# Interface replacements in an antibody Fv against a Sphingobium DUF2442 protein

The target is a DUF2442 domain-containing protein from Sphingobium, and the sequence used may represent one domain of it. The site combines short helices with a strand and neighbouring loops. Everything said here about structures and binding outcomes comes from computational prediction rather than measurement.

Target sequence: MFVNARICDVTFAGRQVQFELADDRIVIVPLEWFPILALSPAGDREVYQIEDDGRAVVWPRLGERITVDGILLTRTPPGFGDCDG

Starting Fv: VH: QVQLQQSGPRLVRPSQTLSLTCAISGDSISSSRSYWSWIRQSPSRGLEWLGRTTVGFFPRNDYAVSVKSRITVNPDTSRNQFTLQLNSVTPEDTALYYCARSVLSTDEGVGFAFDYWGQGTLVTVSS VL: QSALTQPASVSGSPGQSITISCTGTSSDVGLLLGVNWYQQHPDKAPKVLLYEVSKRPSGVSSRFSGSKSGNTASLTISGLQAEDQADYHCSSLAGGNYEVFGGGTKLTVL

Predicted starting complex, target first:
């Protein structure tokens, strides 16, 4: 149950998008996970609305919607994810 | 070298389900930057994108509005392949069907263009 | 009318330059898009020529160039050669994460 999983802000930094949550967690994912955001001009992807009490972010001009559950319920593909140091 | 090998029947009767398979070699269907599409081509409509799946860290499916009610694109990670299912076909679904990869990458790739295509499967829908 | 409009055909003589247009009728091409161009010879799958409006993949001749102005993207082929005779398609990622193709342009080399 994700009672406090609410998005408060979205920040683009380099090739990453950062979702700040109401409980002070920051979820950082590659911009490439969202093709329409990655291909859009920076000005357009900064025009978004926080909807459903922070449960979703919507970009009306781009027709993209990202849910907090979507970014928290990601899965690791087979063979991915070794952290080489 | 990435290769996409298509298989499936070439004749389908009206009202039935068109099913095609695209087997992937040289890449993984689970790659976080790879997107897997079905595209068809006919003289009357040209190239028409039908739908896409990705299995990476943020799995999703996207479908063209024109077929959204009838289409399913399914990944099969264990066999490194993906399928097209198009329900309730009519003769207007007769076309050359392609599977294709797009990779959203930095400057090393081809942006989000379709850089590898299957060999094509001409599917005829008729009685 | 389609989301991306291309001329049905264009022609040119060897050595000339030609331009193929791709015009969006909605905001999805004119605002954002990584417009892609494909060359398709008979009985073959399309091959990417340009992506993100003007970028060329490795192995694609510098004779192929692209630009965008407003809601129109353009593919220019300079130094036209016989092997350039093919169909040319534009595509773009549209709002809602749809991919759209233009109707295609048949290039005839005279």

Binder residues carry the prefix VH or VL, and unprefixed residues belong to the target. Numbering is sequential along each chain and follows no antibody scheme.

In the starting model, CDR-H3 and CDR-L3 meet a nonpolar helical patch formed by P35, I36 and L39. CDR-H2 lies against W33 and F34, and VH R60 forms a salt bridge with E64. Each trial is compared with its parent, the best design so far, and replacements are carried forward only where stated.

## CDR-H3 and CDR-L3 near R15 and L62

Trial 1 makes the replacement VH T106->G, and the ranking is essentially unchanged. The threonine rests against R15, whereas glycine only grazes R15 and E32. Removing the side chain at no evident cost suggests that this contact contributes little.

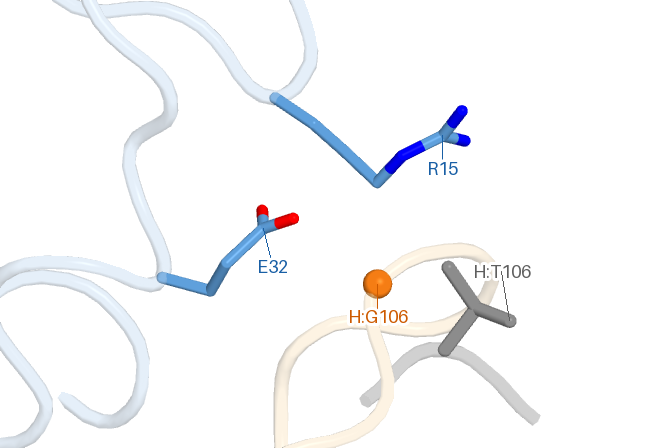
VH T106->G beside R15 and E32, with the old side chain in gray, the new in orange and target residues in blue. These views use one predicted model apiece and draw its polar contacts as dashes; the text counts only contacts that most of the models share.

In trial 2, VL G95->P gives a better predicted binder and becomes the parent. Glycine makes only glancing contact with I36 and L62, while proline settles against L62. Its ring offers nonpolar surface to the leucine and restricts the loop backbone, and either effect may outweigh the accompanying loss of a backbone hydrogen bond between VL G96 and G63.

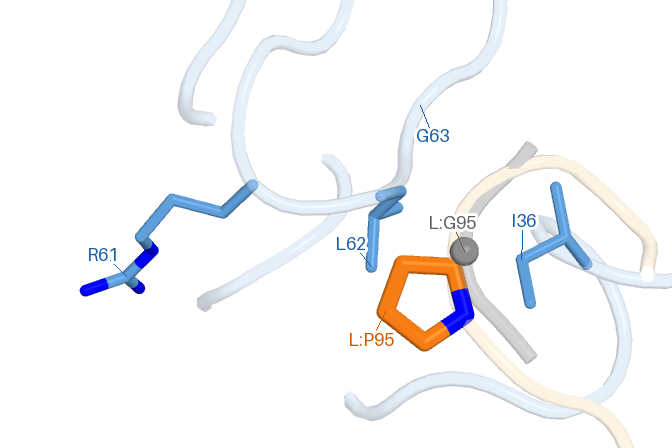
VL G95->P with I36, R61, L62 and G63.

## The VH loops around W33 and the helical patch

Trial 3 introduces VH S32->T and ranks level with the parent. Both side chains lie against F80, so the added methyl group appears to offer nothing that serine lacks here.

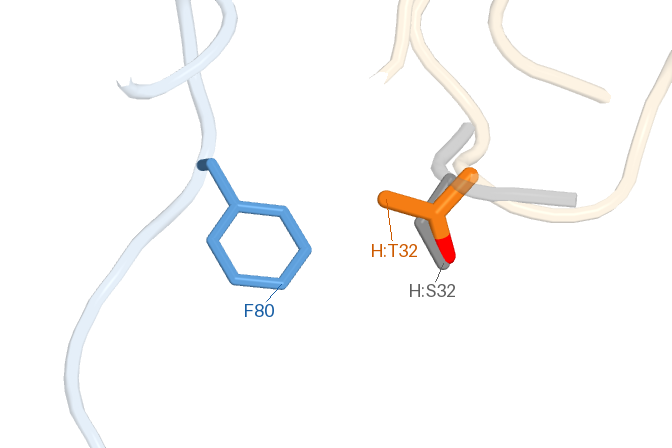
VH S32->T next to F80.

Trial 4 combines VH R33->S with VH L104->I, with no appreciable change in rank. Serine gives up the arginine's contact with E32. Isoleucine keeps the leucine's contacts with E32 and P35 and also reaches A38 and L39. The two effects may cancel, or both may be small.

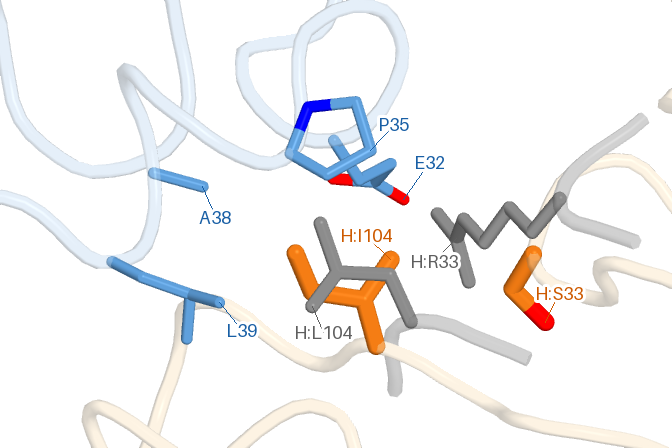
VH R33->S and VH L104->I with E32, P35, A38 and L39.

Trial 5 pairs VH F57->W with VH F112->I and ranks lower. Tryptophan retains W33, T76 and P77, adds T74 and R75, and leaves F80. At VH 112, isoleucine touches P35 but no longer spans to L39. Reduced coverage of the helical patch or excess bulk in CDR-H2 could be responsible, and the trial does not separate them.

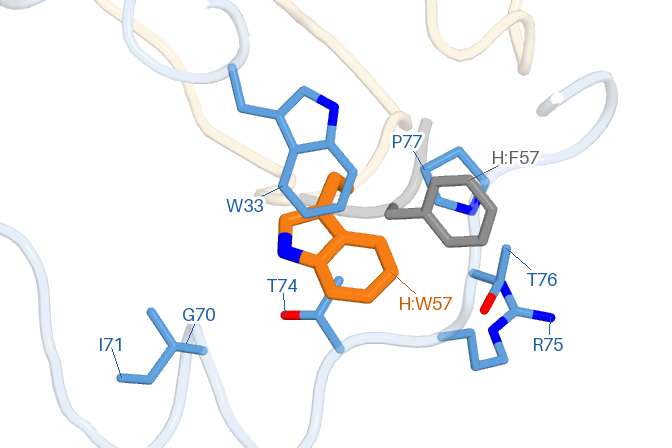
VH F57->W with W33, G70, I71 and T74 to P77.

In trial 6, VH F112->T alone produces a predicted loss. Phenylalanine covers both P35 and L39, but threonine reaches only L39, and VH L104 also loses contact with E32. A small, partly polar side chain is probably an inadequate cover for this nonpolar surface.

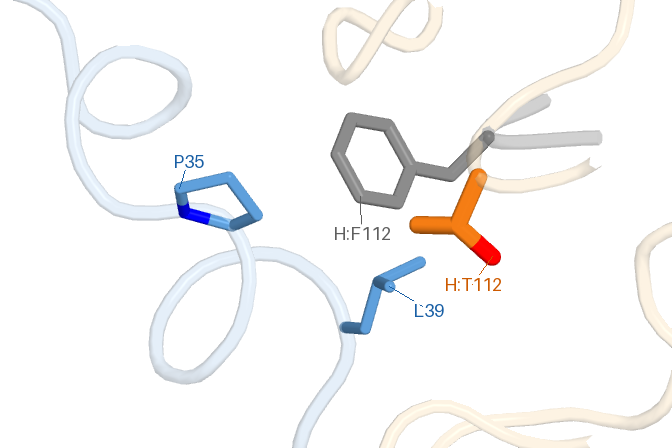
VH F112->T facing P35 and L39.

Trial 7 joins VH T106->R to the reversion VL P95->G, and the result is a far poorer predicted binder. Arginine gains a salt bridge with E32 and a backbone hydrogen bond to R15, while glycine merely brushes I36, L62 and G63 in place of the proline's firm contact with L62. Trial 2 suggests that removing proline accounts for some of the loss, although the arginine's share is unknown. New polar contacts evidently do not ensure a higher rank.

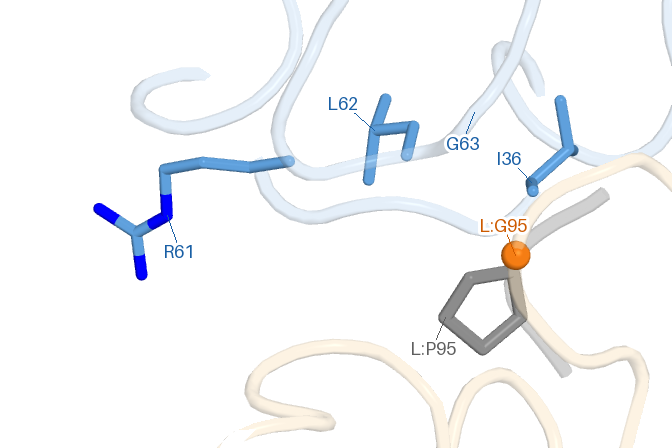
VL P95->G with I36, R61, L62 and G63.

Trial 8 tests VH L104->R, which ranks worse than the parent. Leucine lies against E32 and P35, whereas arginine keeps E32 and exchanges P35 for W33. No salt bridge with E32 appears, so the replacement plausibly sacrifices nonpolar packing and brings a poorly compensated charge into the interface.

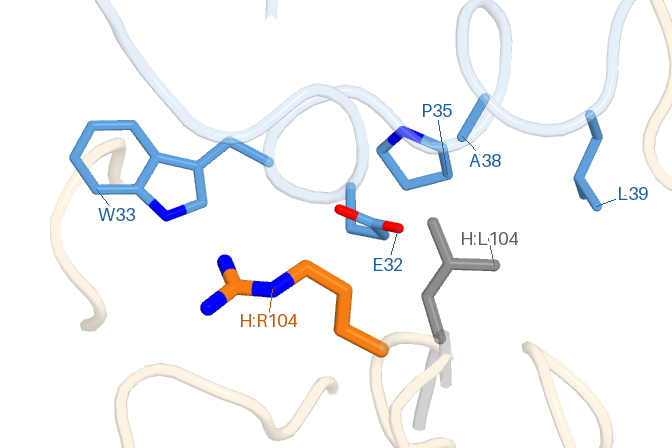
VH L104->R with E32, W33, P35, A38 and L39.

## CDR-H2 and the surface around W33 and F34

Trial 9, VH F57->G, yields a predicted gain and is carried forward. Phenylalanine contacts W33, T76, P77 and F80, while glycine only skims W33 and T74. VH S32 also parts from F80. These lost contacts do not explain the gain. One possibility is that glycine, with no side chain and greater backbone freedom, lets the loop seat the adjacent VH F58 more favorably.

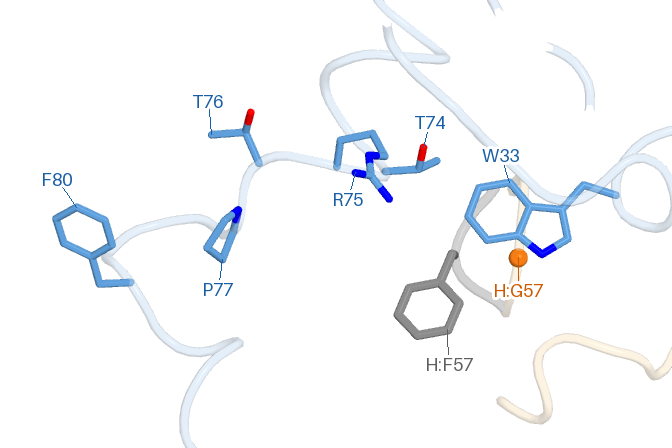
VH F57->G with W33, T74 to P77 and F80.

With VH F58->L, trial 10 gives a poorer predicted binder. The phenylalanine ring occupies a hydrophobic surface made of W33, F34, I66, G70 and I71, of which leucine retains only F34 and G70. A new contact between VH T106 and E32 does not compensate. Nonpolar character alone seems insufficient without the ring's breadth.

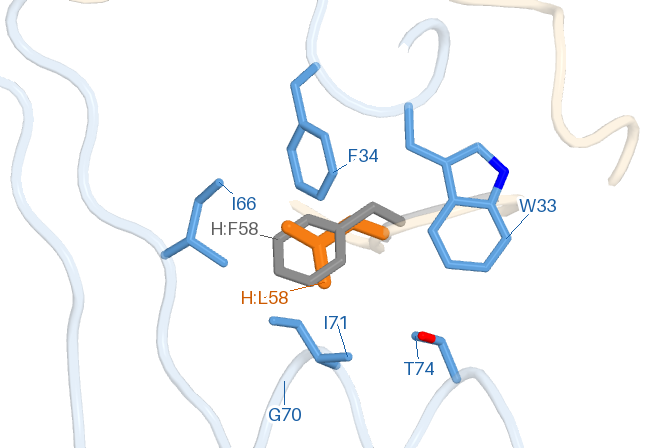
VH F58->L among W33, F34, I66, G70, I71 and T74.

Trial 11 places VH F58->Q at the same position and ranks far lower. Glutamine, like leucine, keeps F34 and G70 and loses W33, I66 and I71. Because the contacts match, the larger loss may reflect the cost of taking a polar amide out of water and setting it against a hydrophobic surface.

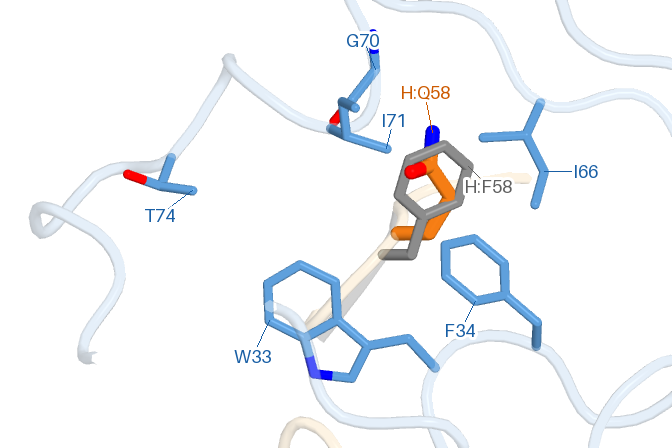
VH F58->Q among W33, F34, I66, G70, I71 and T74.

## VH and VL loops from R15 across the helical patch

In trial 12, VH T106->E leaves the ranking about where it is. Threonine has no persistent target contact in this parent, and glutamate lies against R15 without forming a salt bridge. As in trial 1, contact with R15 appears to matter little, even with a complementary charge.

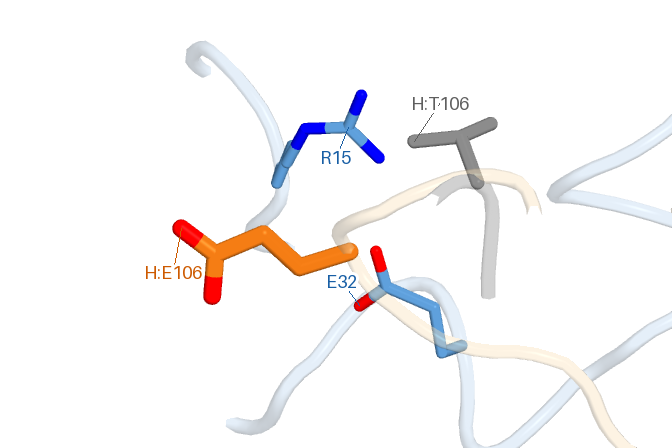
VH T106->E near R15 and E32, with the parent superimposed on the new pose.

Trial 13 combines VH S34->T and VH L104->I and ranks on a par with the parent. Neither serine nor threonine at VH 34 engages the target consistently. Isoleucine preserves contact with E32 and P35 but lacks the contact with L39 that leucine makes in this parent. Both replacements are conservative, and the pair appears to be tolerated.

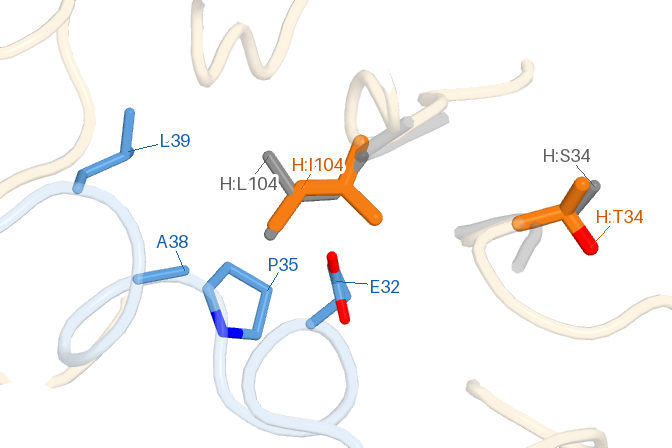
VH S34->T and VH L104->I with E32, P35, A38 and L39.

Trial 14 couples VH L104->I to VL L33->T and ranks higher, so both replacements pass into the parent. Isoleucine again holds E32 and P35 without L39. At VL 33, leucine contacts I36, L39 and S40, while threonine touches only L39. Elsewhere, VL L32 gains P41 and VL L93 loses L39.

The neutral results of trials 4 and 13 hint that the VL replacement matters, perhaps because a smaller side chain lets CDR-L1 settle differently. Neither replacement is tested alone, however, so the gain belongs to the pair.

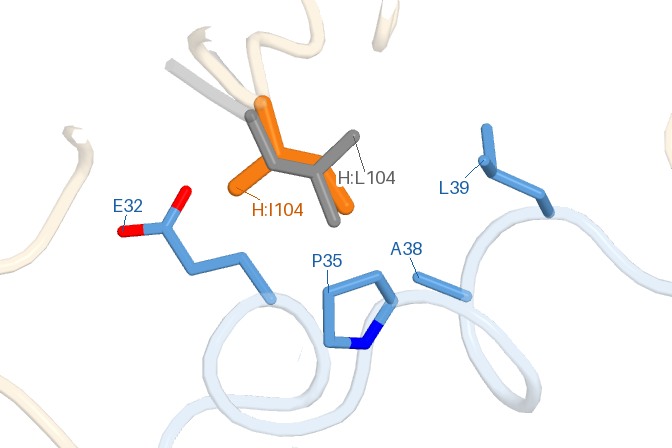
VH L104->I with E32, P35, A38 and L39.

Trial 15 introduces VL N97->F, a predicted loss. Asparagine rests against I36 and hydrogen-bonds to E64, whereas phenylalanine gives up both and moves onto P35. VL L32 also leaves P41. Although VH Y35 gains a hydrogen bond to the W33 backbone and VH V110 reaches L39, the position seems better served by a compact amide that can pair with the E64 carboxylate.

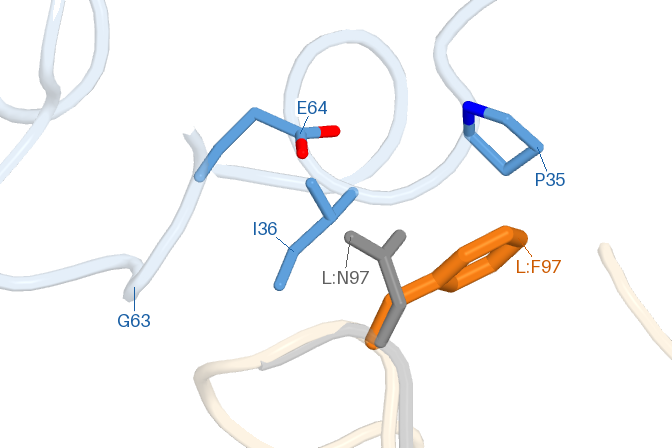
VL N97->F with P35, I36, G63 and E64.

In trial 16, VH F112->V ranks worse. Valine scarcely reaches P35 and L39, both of which phenylalanine covers. The VL contacts shift as well: VL T33 trades packing against L39 for a hydrogen bond to its backbone, VL L93 gains L39, and VL L32 loses P41. Together with trial 6, this suggests that side-chain size matters here, since a small residue falls short whether polar or nonpolar.

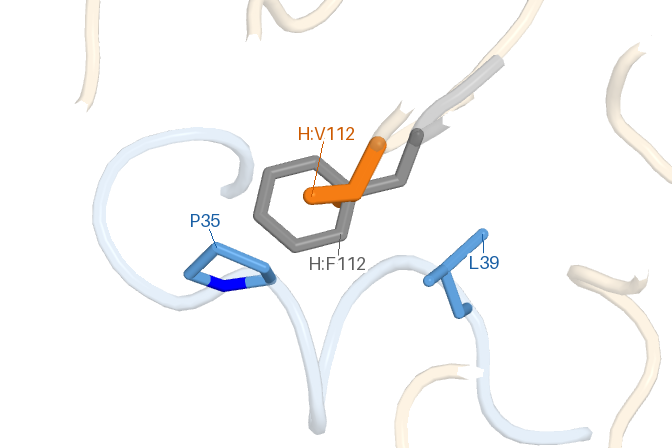
VH F112->V facing P35 and L39.

## The interface as a whole

The best design is that of trial 14, which carries VH F57->G, VH L104->I, VL L33->T and VL G95->P. It is a far better predicted binder than the starting Fv, and its interface is modelled with confidence.

Final Fv: VH: QVQLQQSGPRLVRPSQTLSLTCAISGDSISSSRSYWSWIRQSPSRGLEWLGRTTVGGFPRNDYAVSVKSRITVNPDTSRNQFTLQLNSVTPEDTALYYCARSVISTDEGVGFAFDYWGQGTLVTVSS VL: QSALTQPASVSGSPGQSITISCTGTSSDVGLLTGVNWYQQHPDKAPKVLLYEVSKRPSGVSSRFSGSKSGNTASLTISGLQAEDQADYHCSSLAPGNYEVFGGGTKLTVL

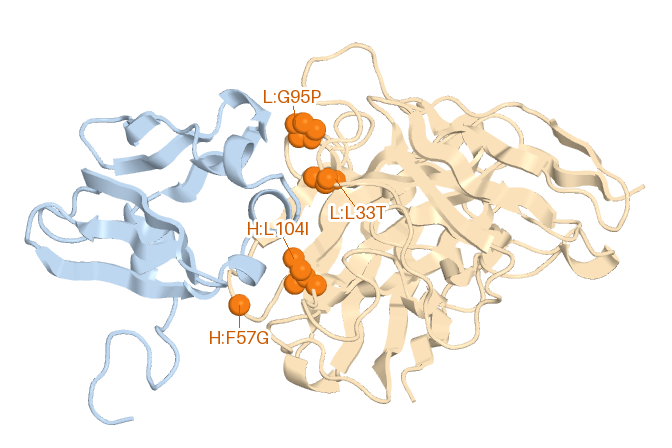
The final complex, with the target in pale blue, the binder in pale orange and side chains that differ from the start as orange spheres.

The predictions favor an interface built on two aromatic side chains: VH F58 against W33, F34, I66, G70, I71 and T74, and VH F112 across P35 and L39. They also favor a branched nonpolar residue at VH 104 beside E32 and P35, proline at VL 95 against L62, and a compact hydrogen-bonding residue at VL 97 facing E64. The salt bridge from VH R60 to E64 and the hydrogen bond from VH Y35 to the E32 backbone appear in both the starting and final models, although no trial tests them.

Less bulk is preferred at VH 57, where glycine outranks phenylalanine, and threonine at VL 33 is favored in combination with VH I104. VH 106 accepts glycine or glutamate, and VH 32 accepts threonine, with little effect. The replacements to avoid, on these predictions, are smaller or polar side chains at VH 58 and VH 112, arginine at VH 104, glycine at VL 95 and phenylalanine at VL 97.